A binder for this site on the single-strand binding protein/primosomal replication protein n of Dethiosulfovibrionaceae faces a mixed chemical problem. The surface combines a short helix, beta strands and a chain end, with oily side chains set among acids and amides. Covering the oily groups releases water, but each polar group buried alongside them needs a new hydrogen-bond partner.

All structures and effects on binding described here come from structure prediction, and none has been measured in a laboratory.

Target: MERLVNDIYLSGVLHFVKGDTRGENRLGSYFEFSLKREYRDMDGSDRVDYLRMRAFDPEIIRWLEAQEENTPIWVAGELRSSLGSGRIYVLVKKVQVLNQL

Starting antibody Fv: VH: QVQLVQSGAEVKKPGASVKVSCKASGYTDTNSNTSWVRQAPGQGIEWMGWIGSFIDLENYAQKVQGRVTMTTDRSTSTAYMDLRSLRSDDTAVYYCARNKIVPKKGKKKKESKTVWGQGTTVTVSS VL: DVVMTQSPLSLPVTLGQPASISCRSSQSLNSSSNNTRLNWFQQRPGQSPRRLIYKVSNRDSGVPDRFSGSGSGTDFTLKISRVEAEDVGFYYCMQYQDFTATFGGGTKVEIK

Predicted complex (target, then binder):
């Protein structure tokens, strides 16, 4: 049986969400945050996207919780939908800081 | 406790290459970059670049673009900086830096703290 | 490339007195998200660099309260409210706006 393709690669800055950042689903305990992406849109205006992210790997969660708001990061993961709401999030598989000095 | 230990001093002739190593002992932070800077005698700090842990994710300073290759060996927790076609103005102390995650003193929260290597002196003499 | 210009190049200070170091960028470092990527580093004689301040005004853990950073746009300042003997050394600003970095030329702080 062939594997379905679901590979997402994104960069942006880390944005900590308000409220409960922790939750559980059938994959386990997770930490929720946003990837904030600032860009100039086609109409010349400045735009900001906030992409929903969930991390399940305890090592990645520990790393994320040690970072500051707006830390520049690269993310590899998969698109998923929340059971119930159907809202889209990225299941984070890997995180890499882009510049840390 | 994490330490970054760099390889020993090197003396090279113009046109040669040098490969400096930077080994992390202790906790490995696979999500951090290894950054490289250098400092010529009596001069300030110059950024050379950084390399990430995944896929050829790296960025180099324009001044050394084309002459530098940064690599990592995750099995030994070692980063390398290979500088080719050496010139006399490459004479400098070369430093690596990485981050580690530590507890904040008196706090529930953790933090990311930068760790520096001891420096590697590279001398390029004609 | 963004050029970072520091002043003064040398700053002799009497113990217990304040010190102020200026850093100017050739381009504005402001962003729409309050994410100004400007750090300050200390290098004591014979030692590796140490980050003091990140994103203009945030002290790293273990950095004494006497160090503070401020500024916006193209003009940034590192202040030491009361200089101590251990503060002798070089201080550098660094910008990293586009995931590359440039350092200022450095400021030598010394006790007169």
């Amino acid at each position: 049986m062939e594997r379905l393709v679901n590979d997402i690669y994104l960069s942006g800055v880390l944005h900590f969400v308000k409220g409960d950042t922790r939750g559980e689903n059938r994959l386990g305990s997770y930490f929720e945050f946003s990837l904030k992406r600032e860009y100039r849109d086609m109409d010349g205006s400045d735009r900001v996207d906030y992409l929903r992210m969930r991390a399940f790997d305890p090592e990645i969660i520990r790393w994320l919780e040690a970072q500051e708001e707006n830390t520049p990061i690269w993310v590899a993961g998969e698109l998923r939908s929340s059971l119930g709401s159907g809202r889209i999030y990225v299941l984070v598989k890997k995180v890499q800081v882009l510049n840390q000095l | 406790q994490v330490q970054l230990v760099q390889s020993g001093a090197e003396v090279k002739k113009p046109g040669a290459s040098v490969k400096v190593s930077c080994k992390a002992s202790g906790y490995t932070d696979t999500n951090s970059n290894t950054s490289w800077v250098r400092q010529a005698p009596g001069q300030g700090i110059e950024w050379m670049g950084w390399i990430g842990s995944f896929i050829d994710l790296e960025n180099y300073a324009q001044k050394v673009q084309g002459r530098v290759t940064m690599t990592t060996d995750r099995s030994t927790s070692t980063a390398y900086m290979d500088l080719r076609s050496l010139r006399s103005d490459d004479t400098a102390v070369y430093y690596c830096a990485r981050n580690k995650i530590v507890p904040k003193k008196g706090k529930k929260k953790k933090e990311s703290k930068t760790v520096w290597g001891q420096g590697t002196t590279v001398t390029v003499s004609s | 490339d963004v050029v970072m210009t520091q002043s003064p190049l040398s700053l002799p200070v009497t113990l217990g007195q304040p010190a102020s170091i200026s850093c100017r960028s050739s381009q504005s470092l402001n962003s729409s998200s309050n994410n100004t990527r400007l750090n300050w580093f200390q290098q004591r004689p014979g030692q590796s660099p140490r980050r003091l301040i990140y994103k203009v005004s945030n002290r790293d853990s273990g950095v004494p309260d006497r160090f503070s950073g401020s500024g916006s746009g193209t003009d940034f300042t590192l202040k030491i409210s009361r200089v101590e003997a251990e503060d002798v050394g070089f201080y550098y600003c660094m910008q990293y706006q586009d995931f590359t970095a440039t350092f200022g030329g450095g400021t030598k702080v010394e006790i007169k």

Binder residues are marked HC (heavy chain) or LC (light chain), and unmarked residues belong to the target. Numbering is sequential along each chain. Each variant is built on and compared with the reference, the best design so far, which is initially the starting Fv.

## Variant 1

What follows from HC D29V + HC S32R + HC I101M? In CDR-H1, HC D29 hydrogen-bonds to W63 and the HC S32 backbone to Q96. In CDR-H3, HC I101 rests against A66.

Prediction: The variant is expected to be a weaker binder, and no reliable pose emerges. Valine cannot accept the hydrogen bond from W63, which may matter, but the three changes cannot be separated.

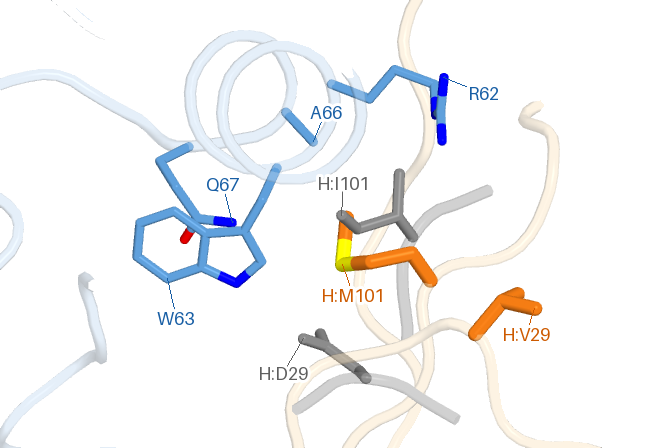
HC I101M and HC D29V near W63 and A66, with old side chains gray, new ones orange and target residues blue. Throughout, dashed lines are the polar contacts of just the one model drawn; a bond that most other predictions lack is treated as absent in the text.

## Variant 2

HC F54 in CDR-H2 lies against W74, K94 and Q96, HC S112 has no stable contact, and the backbone of LC S33 in CDR-L1 bonds to E38. How does HC F54Y + HC S112E + LC S33Q fare?

Prediction: These changes are expected to reduce affinity. The complex is too uncertain to show whether the added hydroxyl, charge or length is responsible.

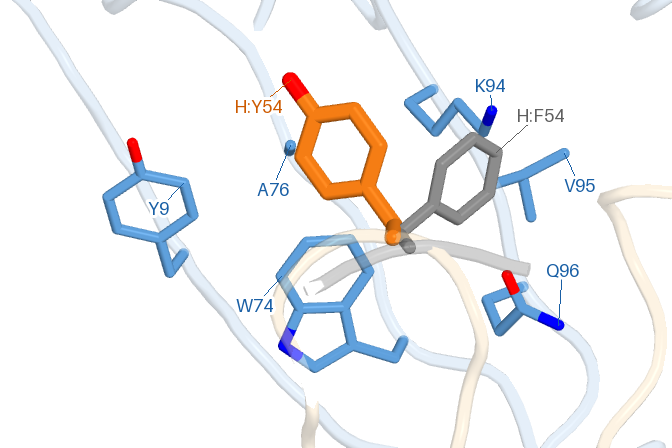
HC F54Y beside W74, K94 and Q96.

## Variant 3

What does HC N31Y + HC S32N + LC S33T do? HC N31 touches W63 and hydrogen-bonds along V95, Q96 and V97. HC S32 and LC S33 bond through their backbones to Q96 and E38, respectively.

Prediction: This variant is expected to be a stronger binder and becomes the reference. HC Y31 covers E59, W63 and V95 while keeping the backbone bonds to Q96 and V97, and HC N32 still holds Q96. LC T33 bonds to K36 and E38 and contacts V48. Broader packing in both loops probably contributes.

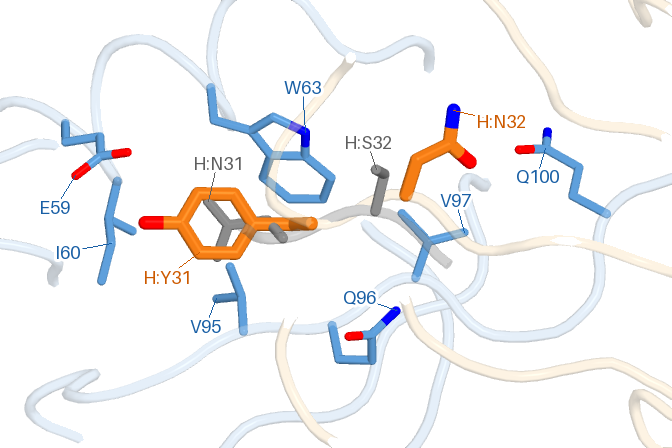
HC N31Y and HC S32N among E59, W63, V95, Q96 and V97.

## Variant 4

The HC Y31 ring spans E59, W63 and V95, and HC I101 now touches Q67. What happens with HC Y31G + HC I101P?

Prediction: Affinity is expected to fall. HC G31 retains the backbone bonds but none of the packing, HC P101 meets A66, and HC D29 lets go of W63. Backbone pairing may need a side chain's support, although proline could also disturb CDR-H3.

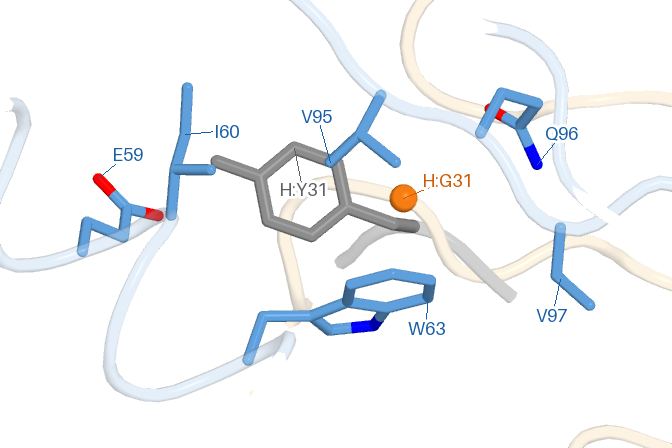
HC Y31G beside E59, W63 and V95.

## Variant 5

HC N33 bonds to the backbone of V97 and L98, HC I55 contacts W74, K94 and Q96, and HC N99 holds Q100. What is the effect of HC N33E + HC I55F + HC N99A?

Prediction: A weaker binder is expected, with no dependable pose. A carboxylate facing backbone carbonyls or a ring crowding W74 could each be costly, but both explanations are conjecture.

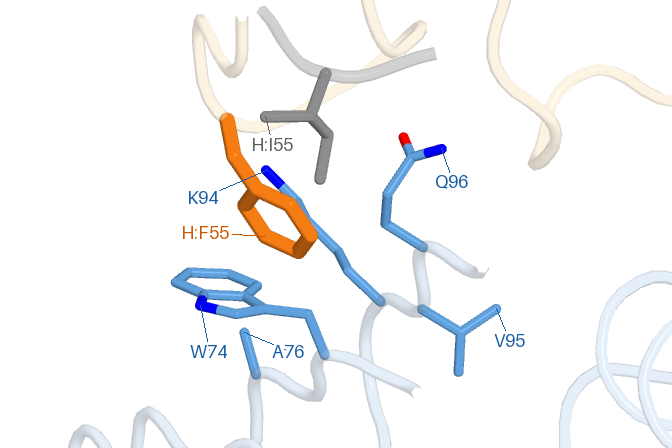
HC I55F near W74, K94 and Q96.

## Variant 6

How does HC L57M + HC N99T + LC N35P compare? HC L57 leans on W74, HC N99 bonds to the Q100 backbone, and LC N35 bonds to N70.

Prediction: Affinity is expected to stay about the same, so the reference stands. HC M57 still meets W74, LC P35 touches N70 without bonding, and HC T99 only grazes Q100 and L101. New bonds elsewhere, including HC K110 to the Q67 backbone, may offset the losses.

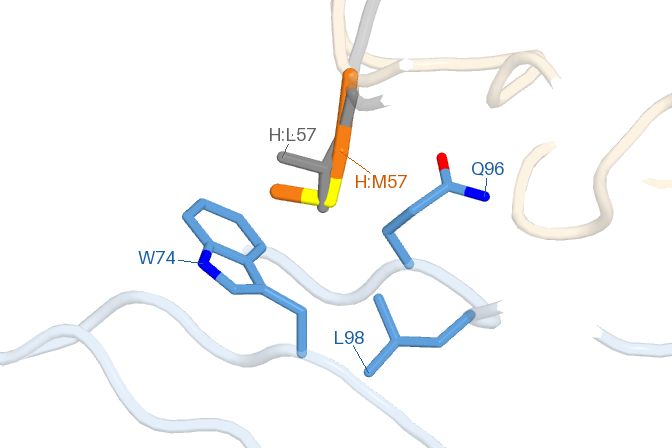
HC L57M next to W74, Q96 and L98.

## Variant 7

HC W50 covers L98 and N99, while the amides of HC N33 and HC N99 bond to the backbone of the same tail. What comes of HC N33V + HC W50K + HC N99A?

Prediction: The set is expected to reduce affinity. HC V33 touches V97, HC K50 reaches L98 and N99, and HC A99 touches Q100. However, HC Y31 and HC N32 lose their backbone bonds to Q96. That loss, or replacing a broad ring with a charge beside leucine, could explain the result.

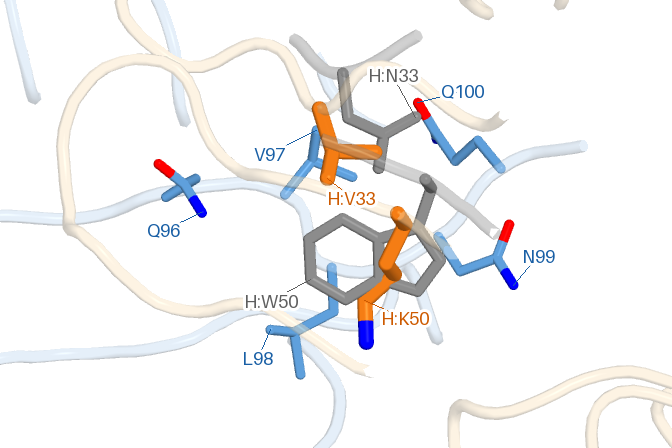
HC N33V and HC W50K along V97, L98 and N99.

## Variant 8

What results from HC Y31D + LC N39R? HC Y31 packs against E59, W63 and V95, and LC N39 bonds to the backbone of L101.

Prediction: This variant is expected to be a much weaker binder, and its placement is unresolved. Aspartate would remove the ring and put negative charge near E59, while arginine might crowd L101.

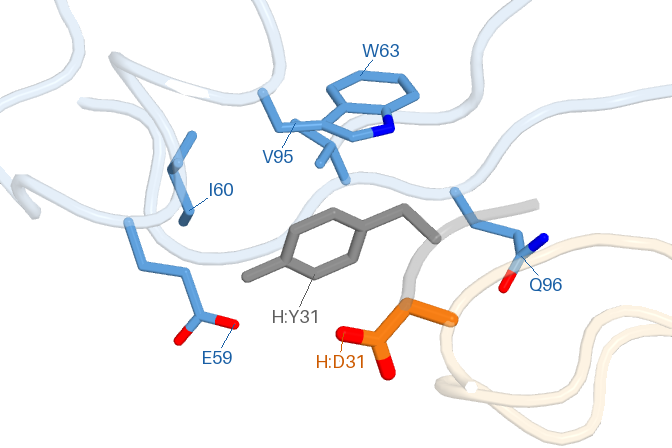
HC Y31D near E59, W63 and V95, with the variant laid onto the earlier design's pose.

## Variant 9

HC T114 grazes L101, LC Y96 in CDR-L3 grazes N99 and L101, and HC Y31 covers E59, W63 and V95. Where does HC Y31N + HC T114W + LC Y96F lead?

Prediction: It is expected to reduce affinity. HC W114 gains packing with Q100 and L101, and LC F96 engages N99, but HC N31 loses E59 and its backbone bond to Q96. Extra contact with the tail apparently fails to make up for losses around CDR-H1.

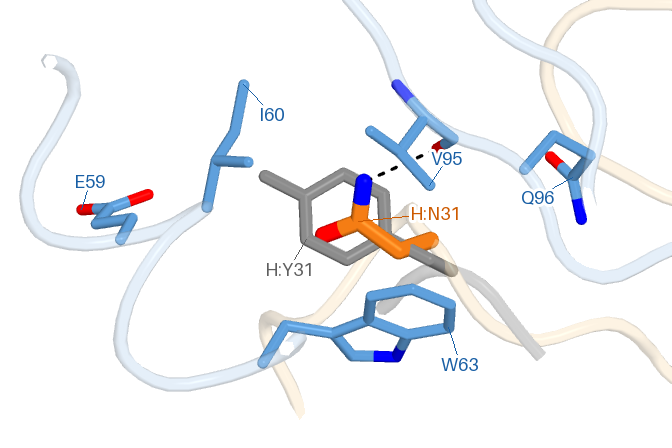
HC Y31N beside E59, W63 and V95.

## Variant 10

HC T30 in CDR-H1 makes only slight contact with E59. What does HC T30A do alone?

Prediction: The variant is expected to be a weaker binder and yields no trustworthy pose. So faint a contact does not explain this, although an effect on loop shape is possible.

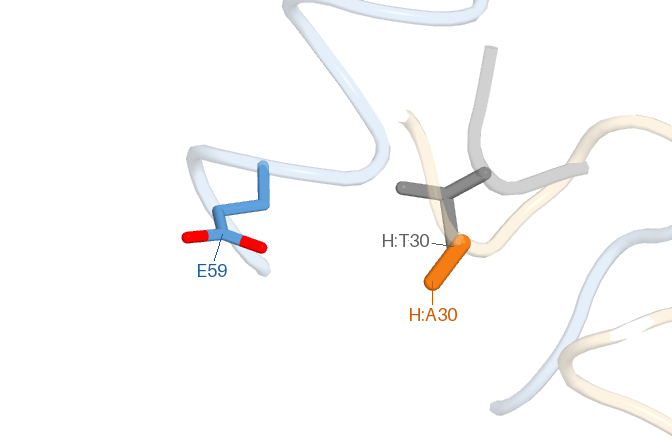
HC T30A near E59.

## Variant 11

What is the effect of HC N33Q + LC Y96T? HC N33 bonds to the V97 and L98 backbone, and LC Y96 scarcely reaches N99 and L101.

Prediction: The pair is expected to enhance affinity and is carried forward. HC Q33 exchanges those bonds for packing against V97 and L98, while LC T96 hydrogen-bonds to N99. A small polar group may suit the tail better than a poorly engaged ring, though either change could drive the gain.

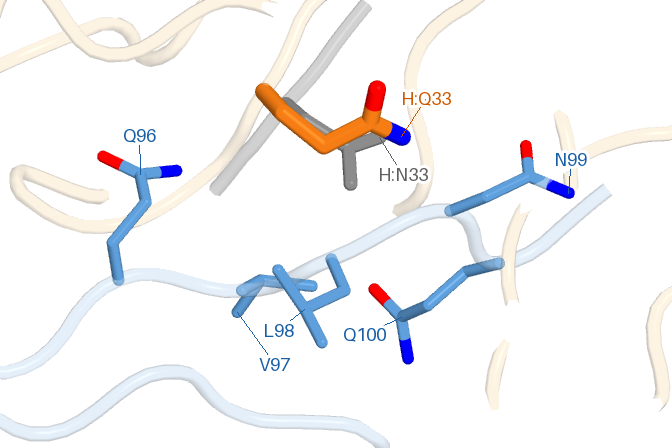
HC N33Q alongside V97 and L98.

## Variant 12

HC D29 bonds to W63, HC E111 brushes E68, and LC A101 brushes N99. How does HC D29W + HC E111N + LC A101N fare?

Prediction: Affinity is expected to drop sharply. Neither HC W29 nor HC N111 keeps a stable contact, and LC N101 only skims L101. HC Q33 loses V97, and LC T33 loses its K36 bond. These scattered losses seem to outweigh a new salt bridge between LC K55 and E68.

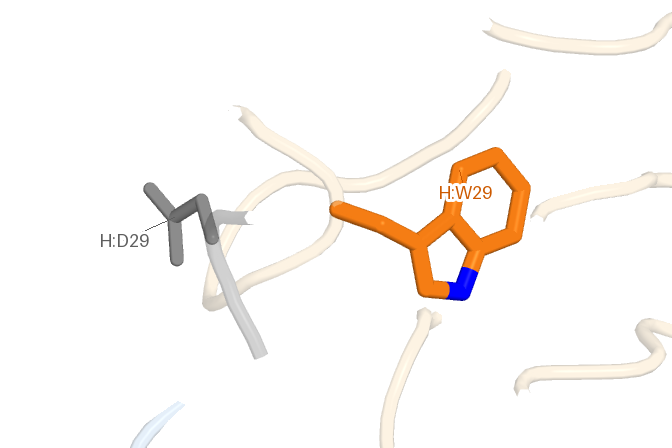
HC D29W, with the old binder laid onto the new pose and no target residue close enough to draw.

## Variant 13

What follows from HC T30L + HC N32Q + LC F99Y? HC T30 grazes E59, the HC N32 backbone bonds to Q96, and LC F99 covers G12, V13, P72 and L98.

Prediction: No clear change in affinity is expected, and the reference stays. HC L30 still grazes E59. HC Q32 keeps Q96 and adds V97 and Q100, whereas LC Y99 loses G12. Small gains and losses may cancel.

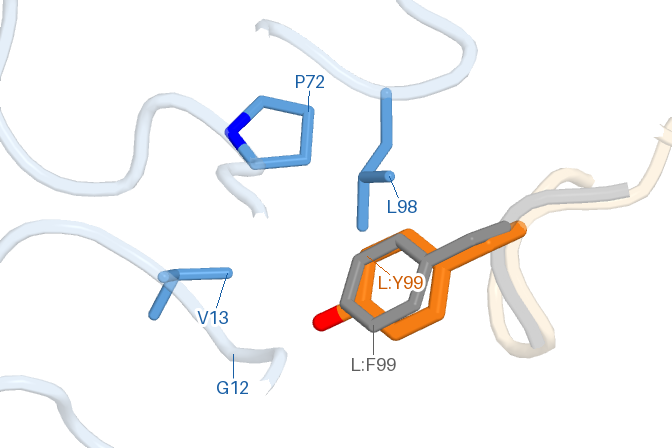
LC F99Y against G12, V13, P72 and L98.

## Variant 14

HC D29 bonds to W63, HC Q33 lies against V97 and L98, and LC S31 bonds to E38. What happens with HC D29F + HC Q33P + LC S31T?

Prediction: A weaker binder is expected. HC F29 finds no stable partner, and LC T31 touches E38 without bonding. HC P33 keeps its packing, but neighboring HC N32 loses Q96, perhaps because proline constrains the loop. Again, an aromatic at HC 29 fails to engage W63.

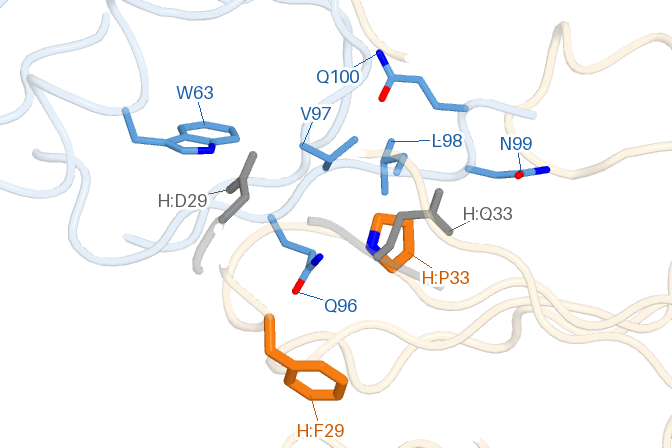
HC Q33P and HC D29F with W63, Q96, V97 and L98.

## Variant 15

How does HC N99Y + LC S32R + LC F99W compare? HC N99 holds Q100, the LC S32 backbone bonds to E38, and LC F99 spans G12, V13, P72 and L98.

Prediction: The variant is expected to be a stronger binder and becomes the reference. HC Y99 packs against Q100 and bonds to E68. LC R32 keeps E38 and extends to D46 and V48, while LC W99 retains only L98. Arginine's fit to an acidic patch may help, as may new backbone bonds from HC F54 and HC I55 to Q96.

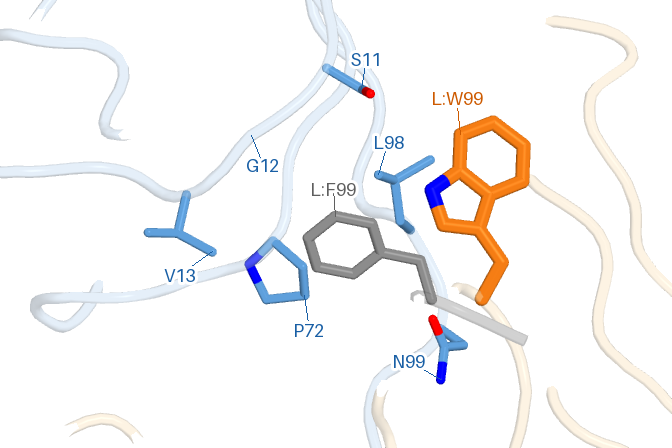
LC F99W near V13, P72 and L98.

## Variant 16

HC K110 bonds to the backbone of E65 and Q67, LC S31 bonds to E38, and LC T33 bonds to K36 and E38. What comes of HC K110R + LC S31Y + LC T33N?

Prediction: These changes are expected to reduce affinity greatly, and no credible pose remains. Replacing both small hydroxyl side chains may break the network around E38, although the bulkier arginine could also contribute.

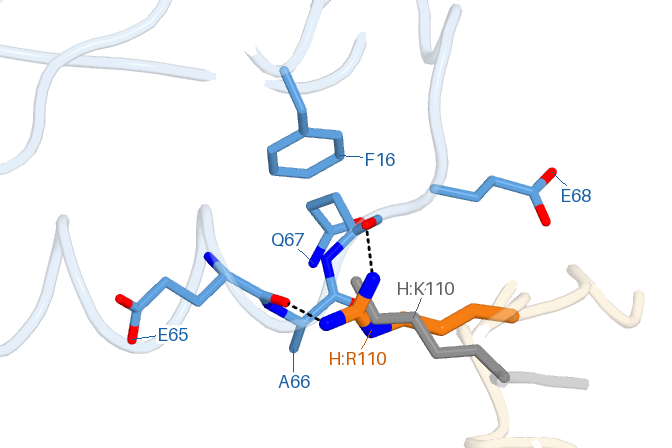
HC K110R beside E65, A66 and Q67.

## Variant 17

LC T96 now makes only marginal contact with N99 and L101. What does LC T96K do alone?

Prediction: It is expected to enhance affinity and is kept. LC K96 hydrogen-bonds to Q100 and the L101 backbone. HC Y99 switches its bond from E68 to Q67, and LC N39 releases L101. Lysine's reach and donor amine probably suit the oxygen atoms at the chain end.

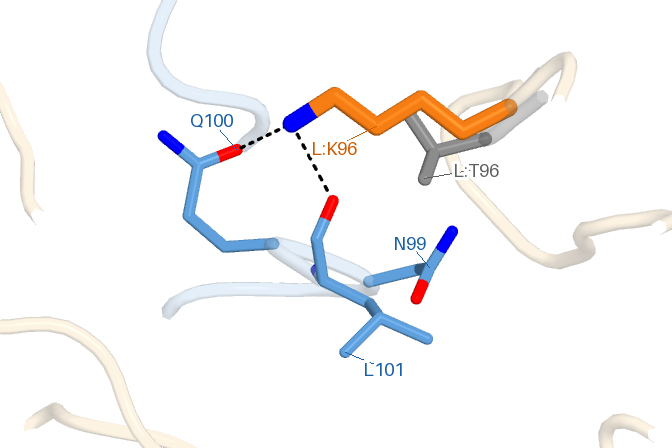
LC T96K with N99, Q100 and L101.

## Variant 18

What is the effect of HC Y99R + LC Y54W + LC D98Y? HC Y99 bonds to Q67 and covers V97 and Q100, and framework residue LC Y54 grazes E68. LC D98 touches P72 and pairs with the N99 backbone.

Prediction: The variant is expected to be a weaker binder. HC R99 keeps only Q100, and LC W54 has no stable contact. LC Y98 preserves the backbone pairing and shifts to G12, V13 and L98, while LC K96 now bonds to the Q100 backbone instead of its side chain. Losing the HC Y99 contacts is a plausible cause.

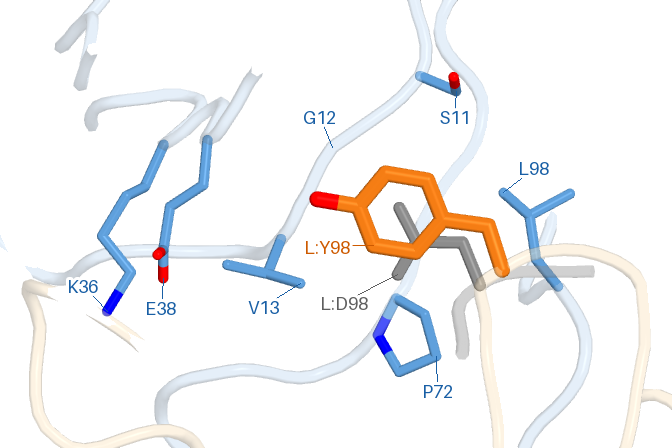
LC D98Y near G12, V13, P72 and L98.

## What this target wants

The best design is variant 17, which is expected to be a much stronger binder than the start and has a confidently modelled interface. It carries HC N31Y + HC S32N + HC N33Q + HC N99Y + LC S32R + LC S33T + LC Y96K + LC F99W.

Final sequence: VH: QVQLVQSGAEVKKPGASVKVSCKASGYTDTYNQTSWVRQAPGQGIEWMGWIGSFIDLENYAQKVQGRVTMTTDRSTSTAYMDLRSLRSDDTAVYYCARYKIVPKKGKKKKESKTVWGQGTTVTVSS VL: DVVMTQSPLSLPVTLGQPASISCRSSQSLNSRTNNTRLNWFQQRPGQSPRRLIYKVSNRDSGVPDRFSGSGSGTDFTLKISRVEAEDVGFYYCMQKQDWTATFGGGTKVEIK

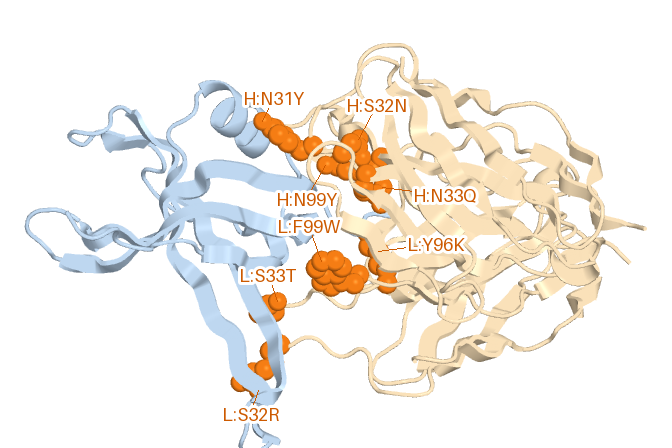
The whole final complex, with the target pale blue, the binder pale orange and side chains that differ from the start as orange spheres.

The predictions favor a binder that grips the stretch from V95 to L101. The backbones of CDR-H1 and CDR-H2 hydrogen-bond to Q96, and HC Y31 pairs with V97 while its ring covers W63 and V95. Nonpolar side chains meet the oily groups: HC I55 and HC L57 at W74, HC W50 and LC W99 at L98, and HC W116, LC M94 and LC F103 at L101. HC Q33 and HC Y99 combine packing with hydrogen bonding. A long donor, lysine, is favored at LC 96, the only gain traced to a single change.

At the edges, the predictions favor an acceptor at HC 29 for W63, small hydroxyl side chains at LC 31 and LC 33 for E38, and arginine at LC 32 near D46.

They disfavor alanine at HC 30 and, less certainly because other changes came along, small or acidic residues at HC 31, hydrophobic residues at HC 29, and larger replacements for the hydroxyl pair beside E38.